# Tuning a helical minibinder against a phage tail protein

The target is a phage tail protein from Clostridium tetani, possibly a single domain of it.

Target sequence: MVFSNIQGIGEIYKIHGCVTSPDSIVINEGTFQSEPVIKVYGSGDIKLKINDDEVTIKKVDGYVTIDSVLKDCYKDDALKNDDMIGEFPIFKVGENAMSFSENVSKIEVSVNEVWI

The site combines strands and loops. Nonpolar V69 and L70 lie among acidic residues such as E35, D67 and D72, while N112 through I116 form the end of the chain. The binder has 73 residues and meets this surface mainly through its second helix.

Starting binder: LIKLLIKLINLIIKKRMMLKISQKLSKKVKNNKKGQKFLRKFRKIIYNIMNKIQIISKIYHKEKKKYLKAISQ

Here is the predicted structure of the unmutated complex.
């Protein structure tokens, strides 16, 4: 896992990477597109862009998890799928451009690489 | 090599089946505290399958590379 601007990592659970720069590259080292789990820290209507695809989560209060494995958007036990605009993200093989809106302070990423 | 591929395919199919069930359950138990607790346990099973897929796919990829290298000589 490679992050061009990663500074420090806070972890309650296993985190594959922590992104604090609004523009970064996330590497999928697998051989197939991956279904990531992305925890976004911020408040308000947050925007996350991966390559050419944008996801918006409305009414975020502190953090939200975008879980492409489960196809669920949630904070703790509360589902936020109804506040999600766009498709659940994937990481293509190799380099993936990632950016996020100003109201996002950091992102924690589990890439979930698969080799086929 | 073929055994690993079959195992991987079966895990992927199992994950897809369980995800489909999880999504239907999620809709039914949206505001049910007891149902949400059950849903979390179900989701942990899906994560465990995903972890197995990651591990097995990496082993499969290594073995496939070795095989392809051997037959190219």

Nothing here is measured experimentally; all structures and binding effects are computational predictions. Each mutant is compared with the parent, the best design so far, and every replacement is in the binder.

## Along the second helix

Now, when it comes to Q36E, predicted binding stays about where it was. Binder Q36 only grazes target D77, and the glutamate grazes D77 and A78. Adding a negative charge near an aspartate could be costly, but this contact is probably too tenuous to matter. The parent stays.

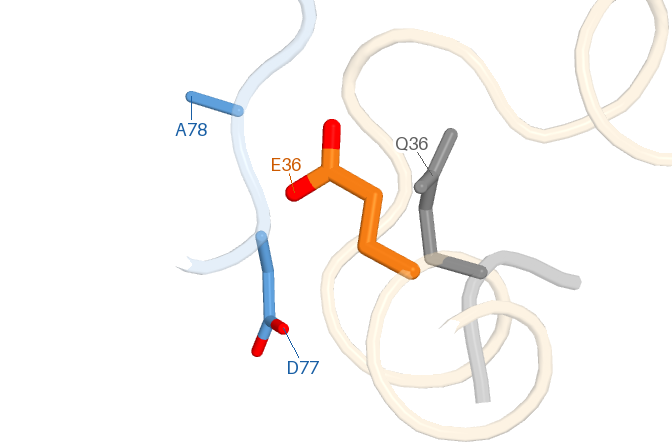
Q36E near target D77 and A78, with the old side chain gray, the new one orange and target residues blue. In every panel, a dashed line is a polar contact in that particular model; the text counts only contacts that most of the models share.

All told, the Q54M mutant is predicted to bind more strongly. Glutamine packs against target N112 and hydrogen-bonds to the backbone of E113; methionine keeps only the packing. Binder M50 gains contact with target V69, while binder K30 loses its salt bridge to target D82 and binder H61 leaves target T31. A flexible nonpolar chain may suit this spot because it is cheaper to strip of water than an amide. This mutant becomes the parent.

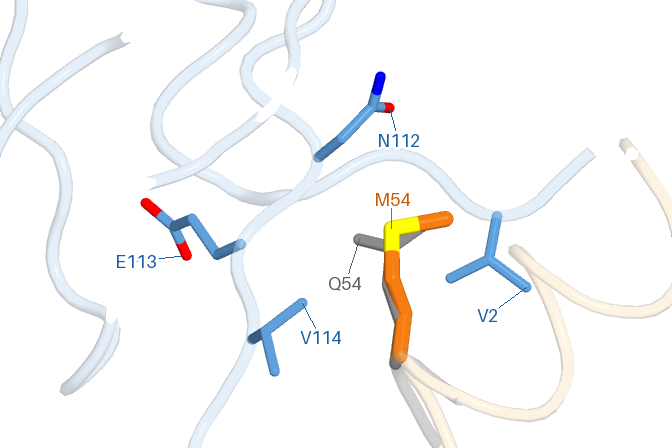
Q54M with target V2, N112, E113 and V114.

I46V: little change in predicted binding. Valine is a carbon shorter than isoleucine but still rests on target L70, which seems to be enough. The bridge from binder K30 to target D82 returns and binder Y47 picks up target I12 and Y13, with no net benefit. The parent keeps I46.

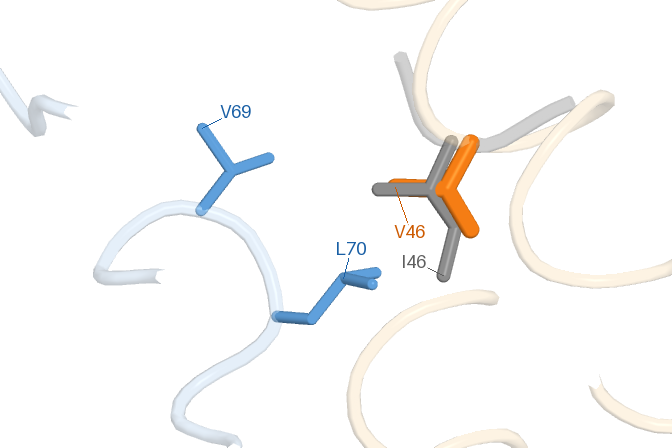
I46V by target V69 and L70, with the old binder laid onto the new pose.

With S57A in place, predicted binding falls. Serine packs on target V114 and W115 and hydrogen-bonds to the W115 backbone. Alanine, lacking the hydroxyl, merely brushes this segment. Binder M50 and I53 also lose their packing on target V69 and V114, and new contacts, including those of binder H61 and K64 with target I116, do not compensate. The hydroxyl probably helps seat the helix, and S57 stays.

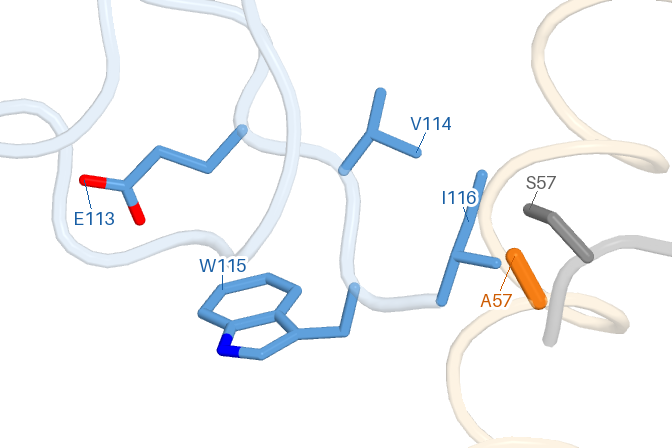
S57A beside target E113, V114, W115 and I116.

## The contacts at target D72 and W115

The predicted consequence of R43E is weakened binding. Binder R43 lays its long chain on target L70 and forms a salt bridge with D72. Glutamate preserves the packing but brings a negative charge close to that aspartate. Exchanging attraction for repulsion is the likely cost, and the parent is unchanged.

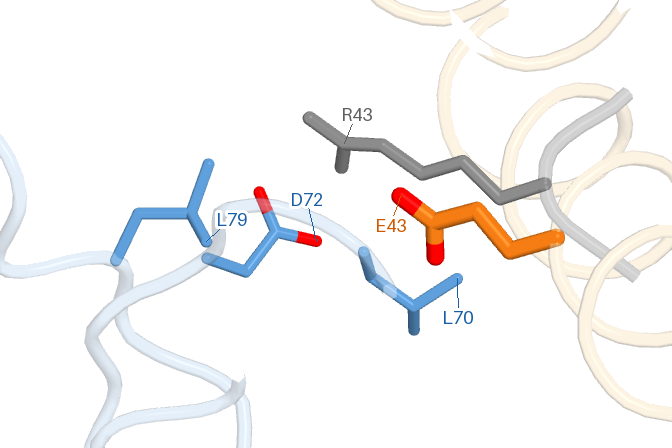
R43E with target L70, D72 and L79.

Consider R43T+K58H. Relative to the parent, computed affinity is sharply lowered. The mutant has no reliable pose, so its contacts cannot be read. Threonine cannot reproduce the arginine's bridge to target D72, and histidine may not lie along target W115 as lysine does. Either replacement could be responsible, and neither is kept.

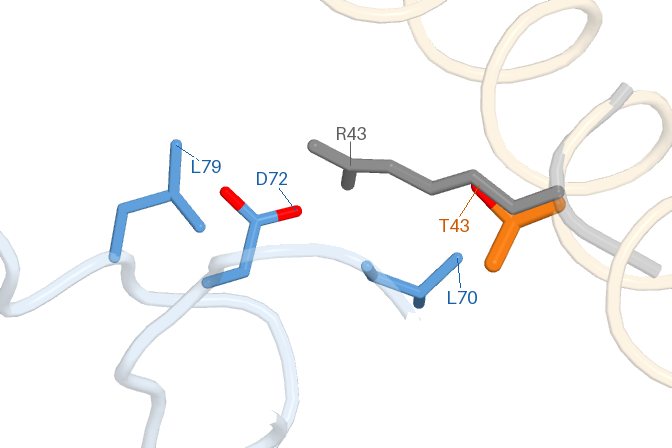
R43T by target L70, D72 and L79, with the mutant laid onto the earlier design's pose.

When it comes to K58N, predicted binding gets worse. Both lysine and asparagine pack on target W115, so the contacts alone do not explain the drop. Lysine's longer, positively charged chain may be a better partner for an aromatic ring, and asparagine is also less comfortable in a helix. K58 remains.

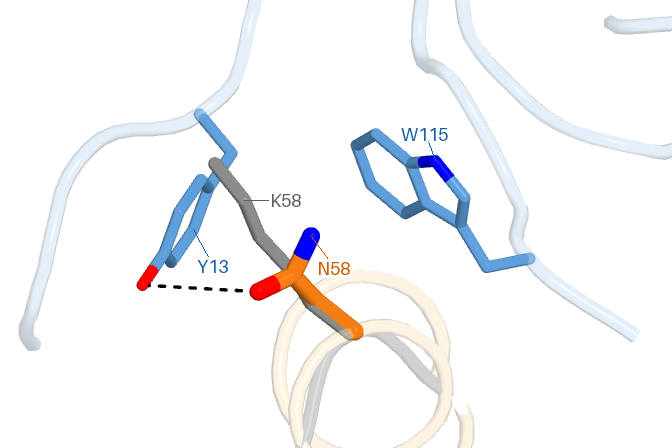
K58N near target Y13 and W115, with the old binder laid onto the new pose.

## Opposite target N112

All told, I45M+M54Q is expected to bind more weakly. Binder position 45 has no lasting target contact with either side chain. Glutamine at 54 packs on target N112 and recovers its hydrogen bond to the E113 backbone. The loss agrees with the earlier preference for methionine, although I45M may contribute. The parent stands.

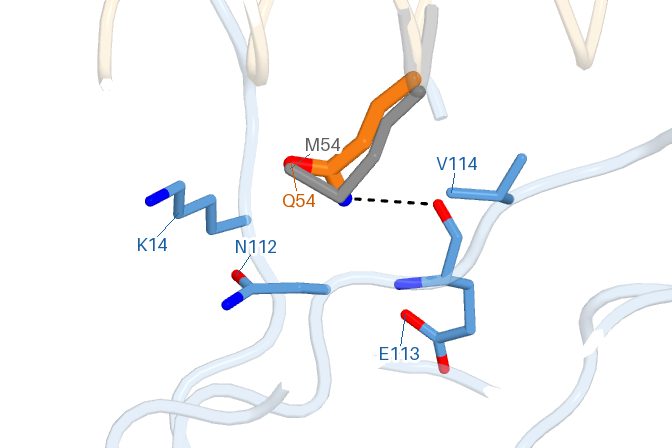
M54Q by target K14, N112, E113 and V114, with the old binder laid onto the new pose.

K41I+M54Q: a worse predicted binder. Position 41 makes no persistent contact before or after, and glutamine at 54 still packs on target N112, but the pose moves. Binder R43 abandons target D72 for Y74 and the D76 backbone, while binder Y47 and I53 lose target V69 and V114. The damage cannot be divided between the replacements, and both are dropped.

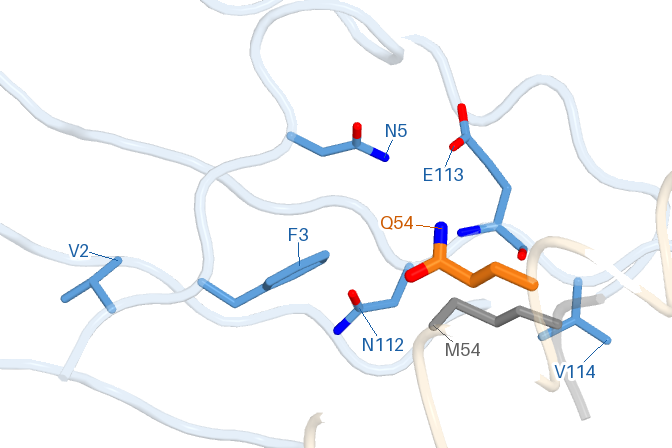
M54Q with target V2, F3, N5, N112, E113 and V114.

## Facing target D67 and V69

With Y47S in place, predicted binding stays roughly level. Tyrosine hydrogen-bonds to target D67 and packs on V69 and L70, whereas serine scarcely reaches L70. The binder shifts, and its K30 regains the bridge to target D82. That rearrangement may offset the lost ring, though the contacts do not fully explain the tolerance. The parent is retained.

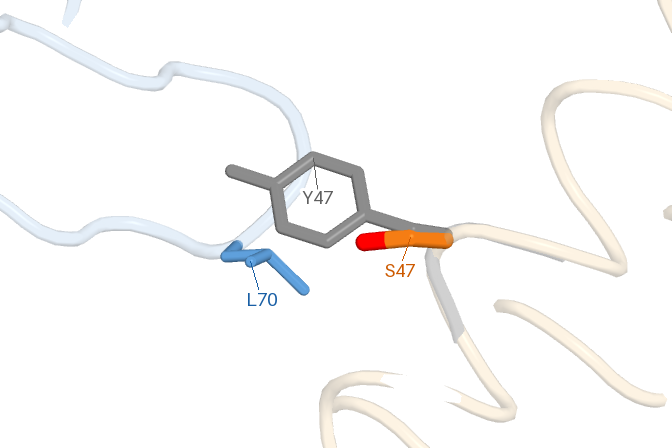
Y47S near target L70, with the old binder laid onto the new pose.

The computed consequence of Y47W is strengthened binding. Tryptophan keeps the hydrogen bond to target D67 and the packing on V69 and L70, and now also lies against E11, Y13, V37 and D67. Its larger ring system plausibly covers surface that tyrosine leaves unused while still offering a hydrogen-bond donor. This mutant is the new parent.

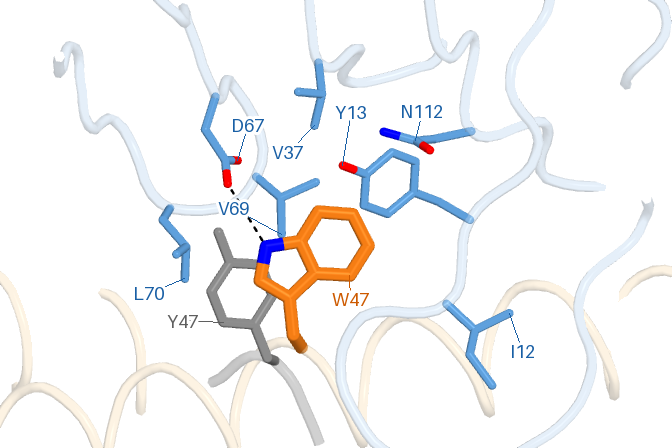
Y47W among target I12, Y13, V37, D67, V69, L70 and N112.

## Target N112 and the face around L70

Consider M54Q, this time alone. Against the tryptophan-bearing parent, predicted affinity is greatly lowered. Both side chains pack on target N112, and glutamine makes no hydrogen bond to E113 here. The contacts do not account for so large a loss, but this isolated replacement supports the preference for methionine, which stays.

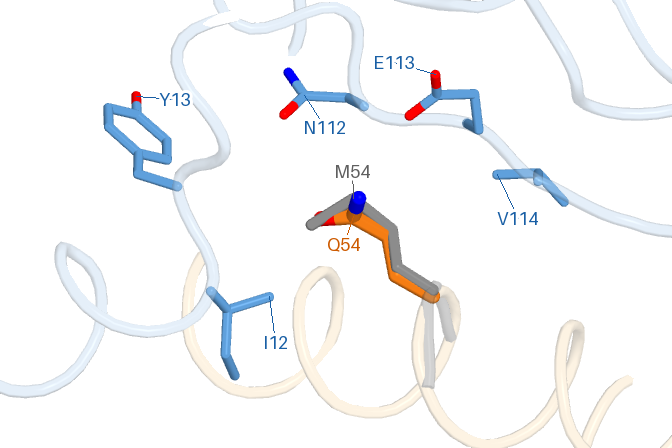
M54Q with target I12, Y13, N112, E113 and V114.

As for M54I, modelled binding gets worse. Isoleucine also packs on target N112, and binder Y60 gains contact with target I116. Being nonpolar is apparently insufficient at position 54: methionine's unbranched, flexible chain may settle where a branched one fits poorly. The parent keeps M54.

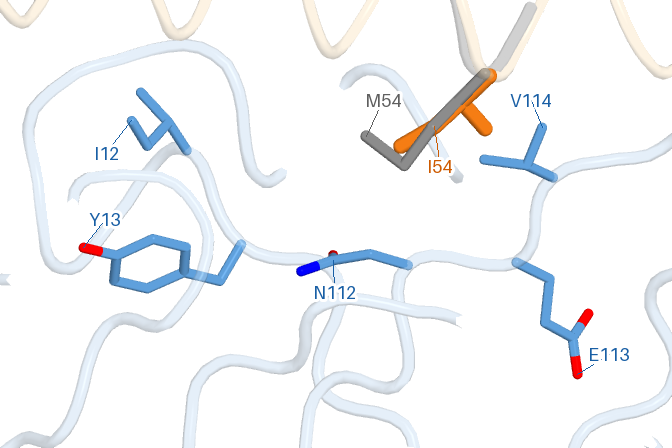
M54I with target I12, Y13, N112, E113 and V114.

All told, the R43I mutant is predicted to bind far more weakly. No trustworthy pose emerges. Isoleucine might seem a natural neighbor for target L70, but it cannot replace the arginine's salt bridge to D72. As with R43E, leaving that aspartate without a positive partner is a plausible cause, and branching may add to it. The replacement is discarded.

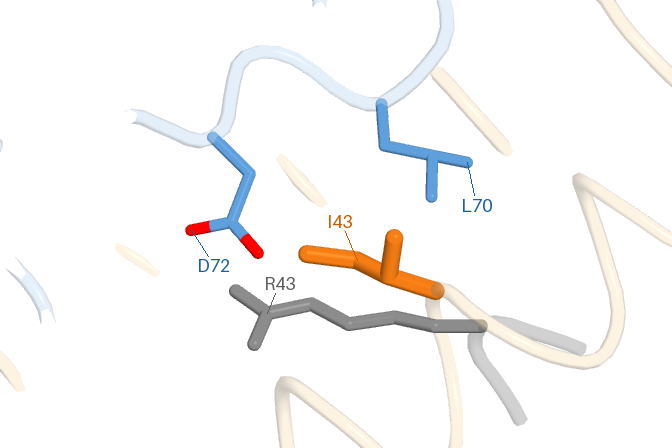
R43I beside target L70 and D72.

M50E: a much worse binder in the prediction. Glutamate still packs on target V69, as methionine does, but places its charge near target E35. Repulsion and the cost of partly burying a carboxylate probably outweigh a new salt bridge between binder R40 and target D77. M50 stays.

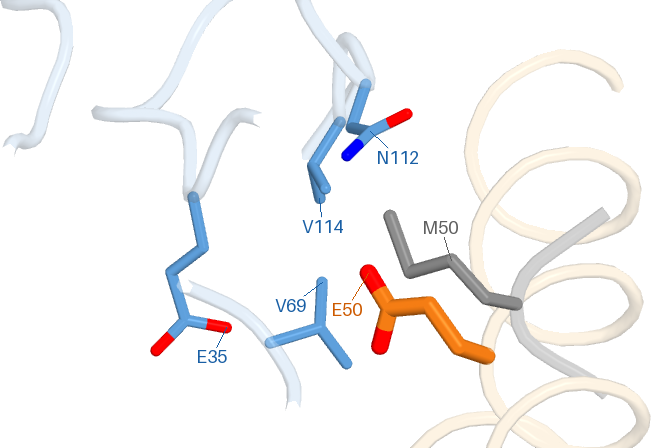
M50E with target E35, V69, N112 and V114.

With S22K+R43S in place, predicted binding rises. Binder S22, on the first helix, has no stable target contact. Lysine there packs on target L70, hydrogen-bonds to its backbone and forms a salt bridge with D72. Serine at 43 gives up the arginine's bridge but still touches L70. D72 thus keeps a positive partner, now supplied by the other helix, which may explain why R43 becomes dispensable. Neither replacement is tested alone, so the credit belongs to the pair, and both pass into the parent.

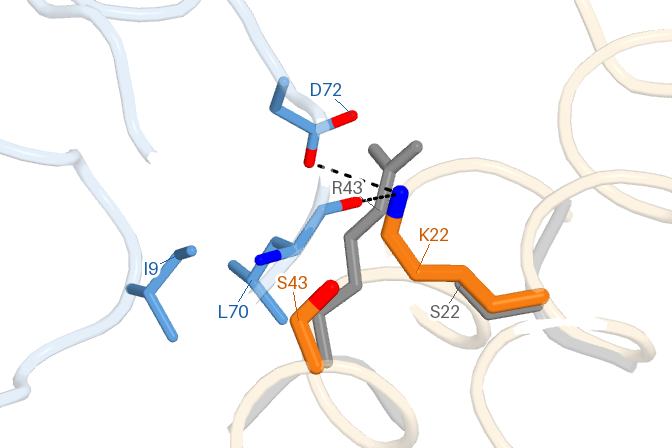
S22K+R43S with target I9, L70 and D72.

The predicted consequence of K22I+Y60L is severely weakened binding. Isoleucine loses the lysine's hold on target L70 and D72, and leucine loses the tyrosine's packing on target I116. The pose slides: binder W47 meets target N112, while binder I53 and S57 stop packing on target V114. Support disappears at both ends of the site, so neither replacement can be singled out. The parent is kept.

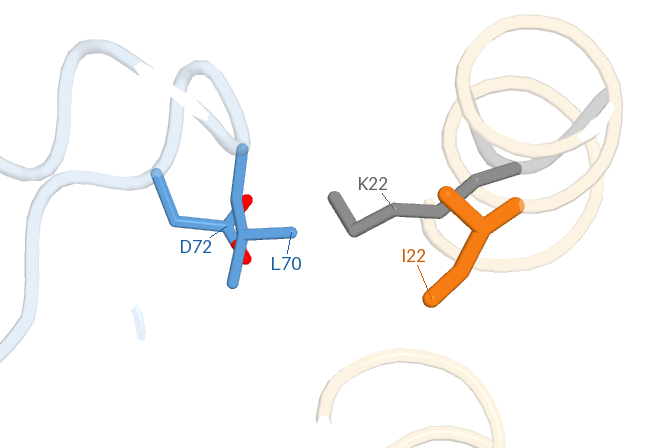
K22I near target L70 and D72.

Consider W47K. Relative to the parent, computed affinity is essentially neither raised nor lowered. Lysine gives up packing on target E11, V37 and D67, but its chain still lies on V69 and L70, and a salt bridge replaces the hydrogen bond to D67. Charge pairing seems able to substitute for broad aromatic contact here. With no clear gain, W47 stays.

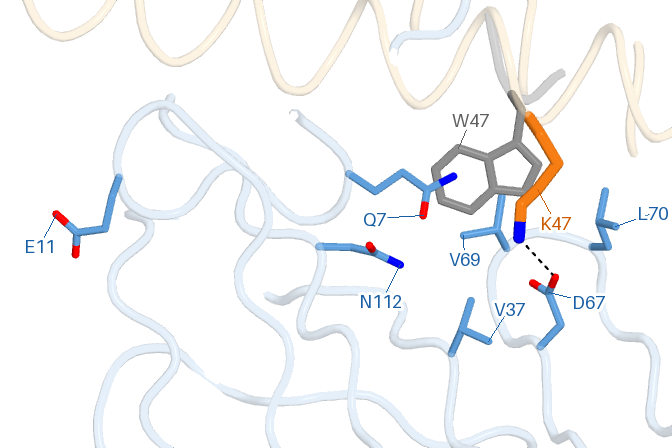
W47K among target Q7, E11, V37, D67, V69, L70 and N112.

Now, when it comes to K22F+M54K, predicted binding gets far worse, and no dependable pose is found. Phenylalanine cannot supply the lysine's salt bridge to target D72, while lysine at 54 introduces a charge where methionine packs on target N112. Either could be damaging, and neither is adopted.

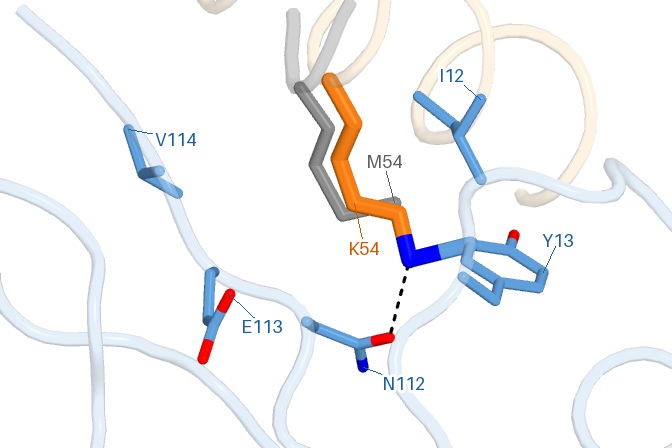
M54K with target I12, Y13, N112, E113 and V114.

## The whole interface

The best design carries S22K+R43S+Y47W+Q54M. It is predicted to bind far better than the starting binder, and its interface is modelled with confidence.

Final binder: LIKLLIKLINLIIKKRMMLKIKQKLSKKVKNNKKGQKFLRKFSKIIWNIMNKIMIISKIYHKEKKKYLKAISQ

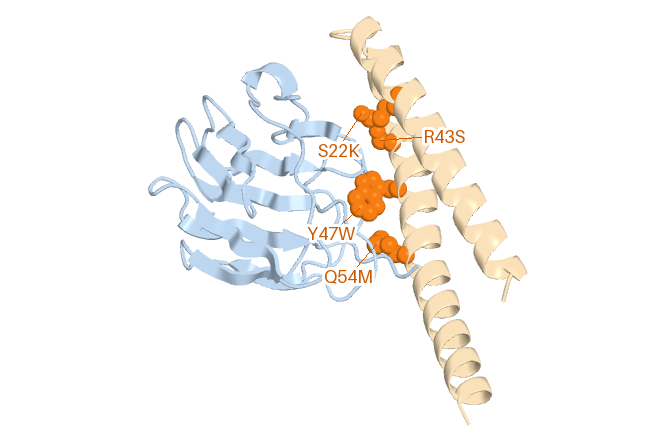
The final complex, with the target pale blue, the binder pale orange and side chains that differ from the start as orange spheres.

Around target L70 and D72, the predictions favor nonpolar packing joined to a positive charge. Binder L19 and I46 cover the leucine, and valine also serves at 46. The aspartate is paired with R43 or, in the better design, with K22 accompanied by S43. Binder K15 and K30 add bridges to target E35 and D82, though the latter comes and goes without tracking the outcome.

Near target D67 and V69, binder position 47 is fairly tolerant, but the predictions favor a long side chain that both packs and engages the aspartate: tryptophan, with lysine about equal. At 50, close to target E35, they favor methionine over glutamate.

Along the end of the target chain, they favor methionine at binder position 54 against N112, serine at 57 for the W115 backbone, and lysine at 58 against W115, with binder I53, Y60 and H61 completing the packing. The changes to avoid, on these predictions, are acidic residues at 43 or 50, glutamine or isoleucine at 54, loss of the hydroxyl at 57, asparagine at 58, and any that leave target D72 without a positive partner.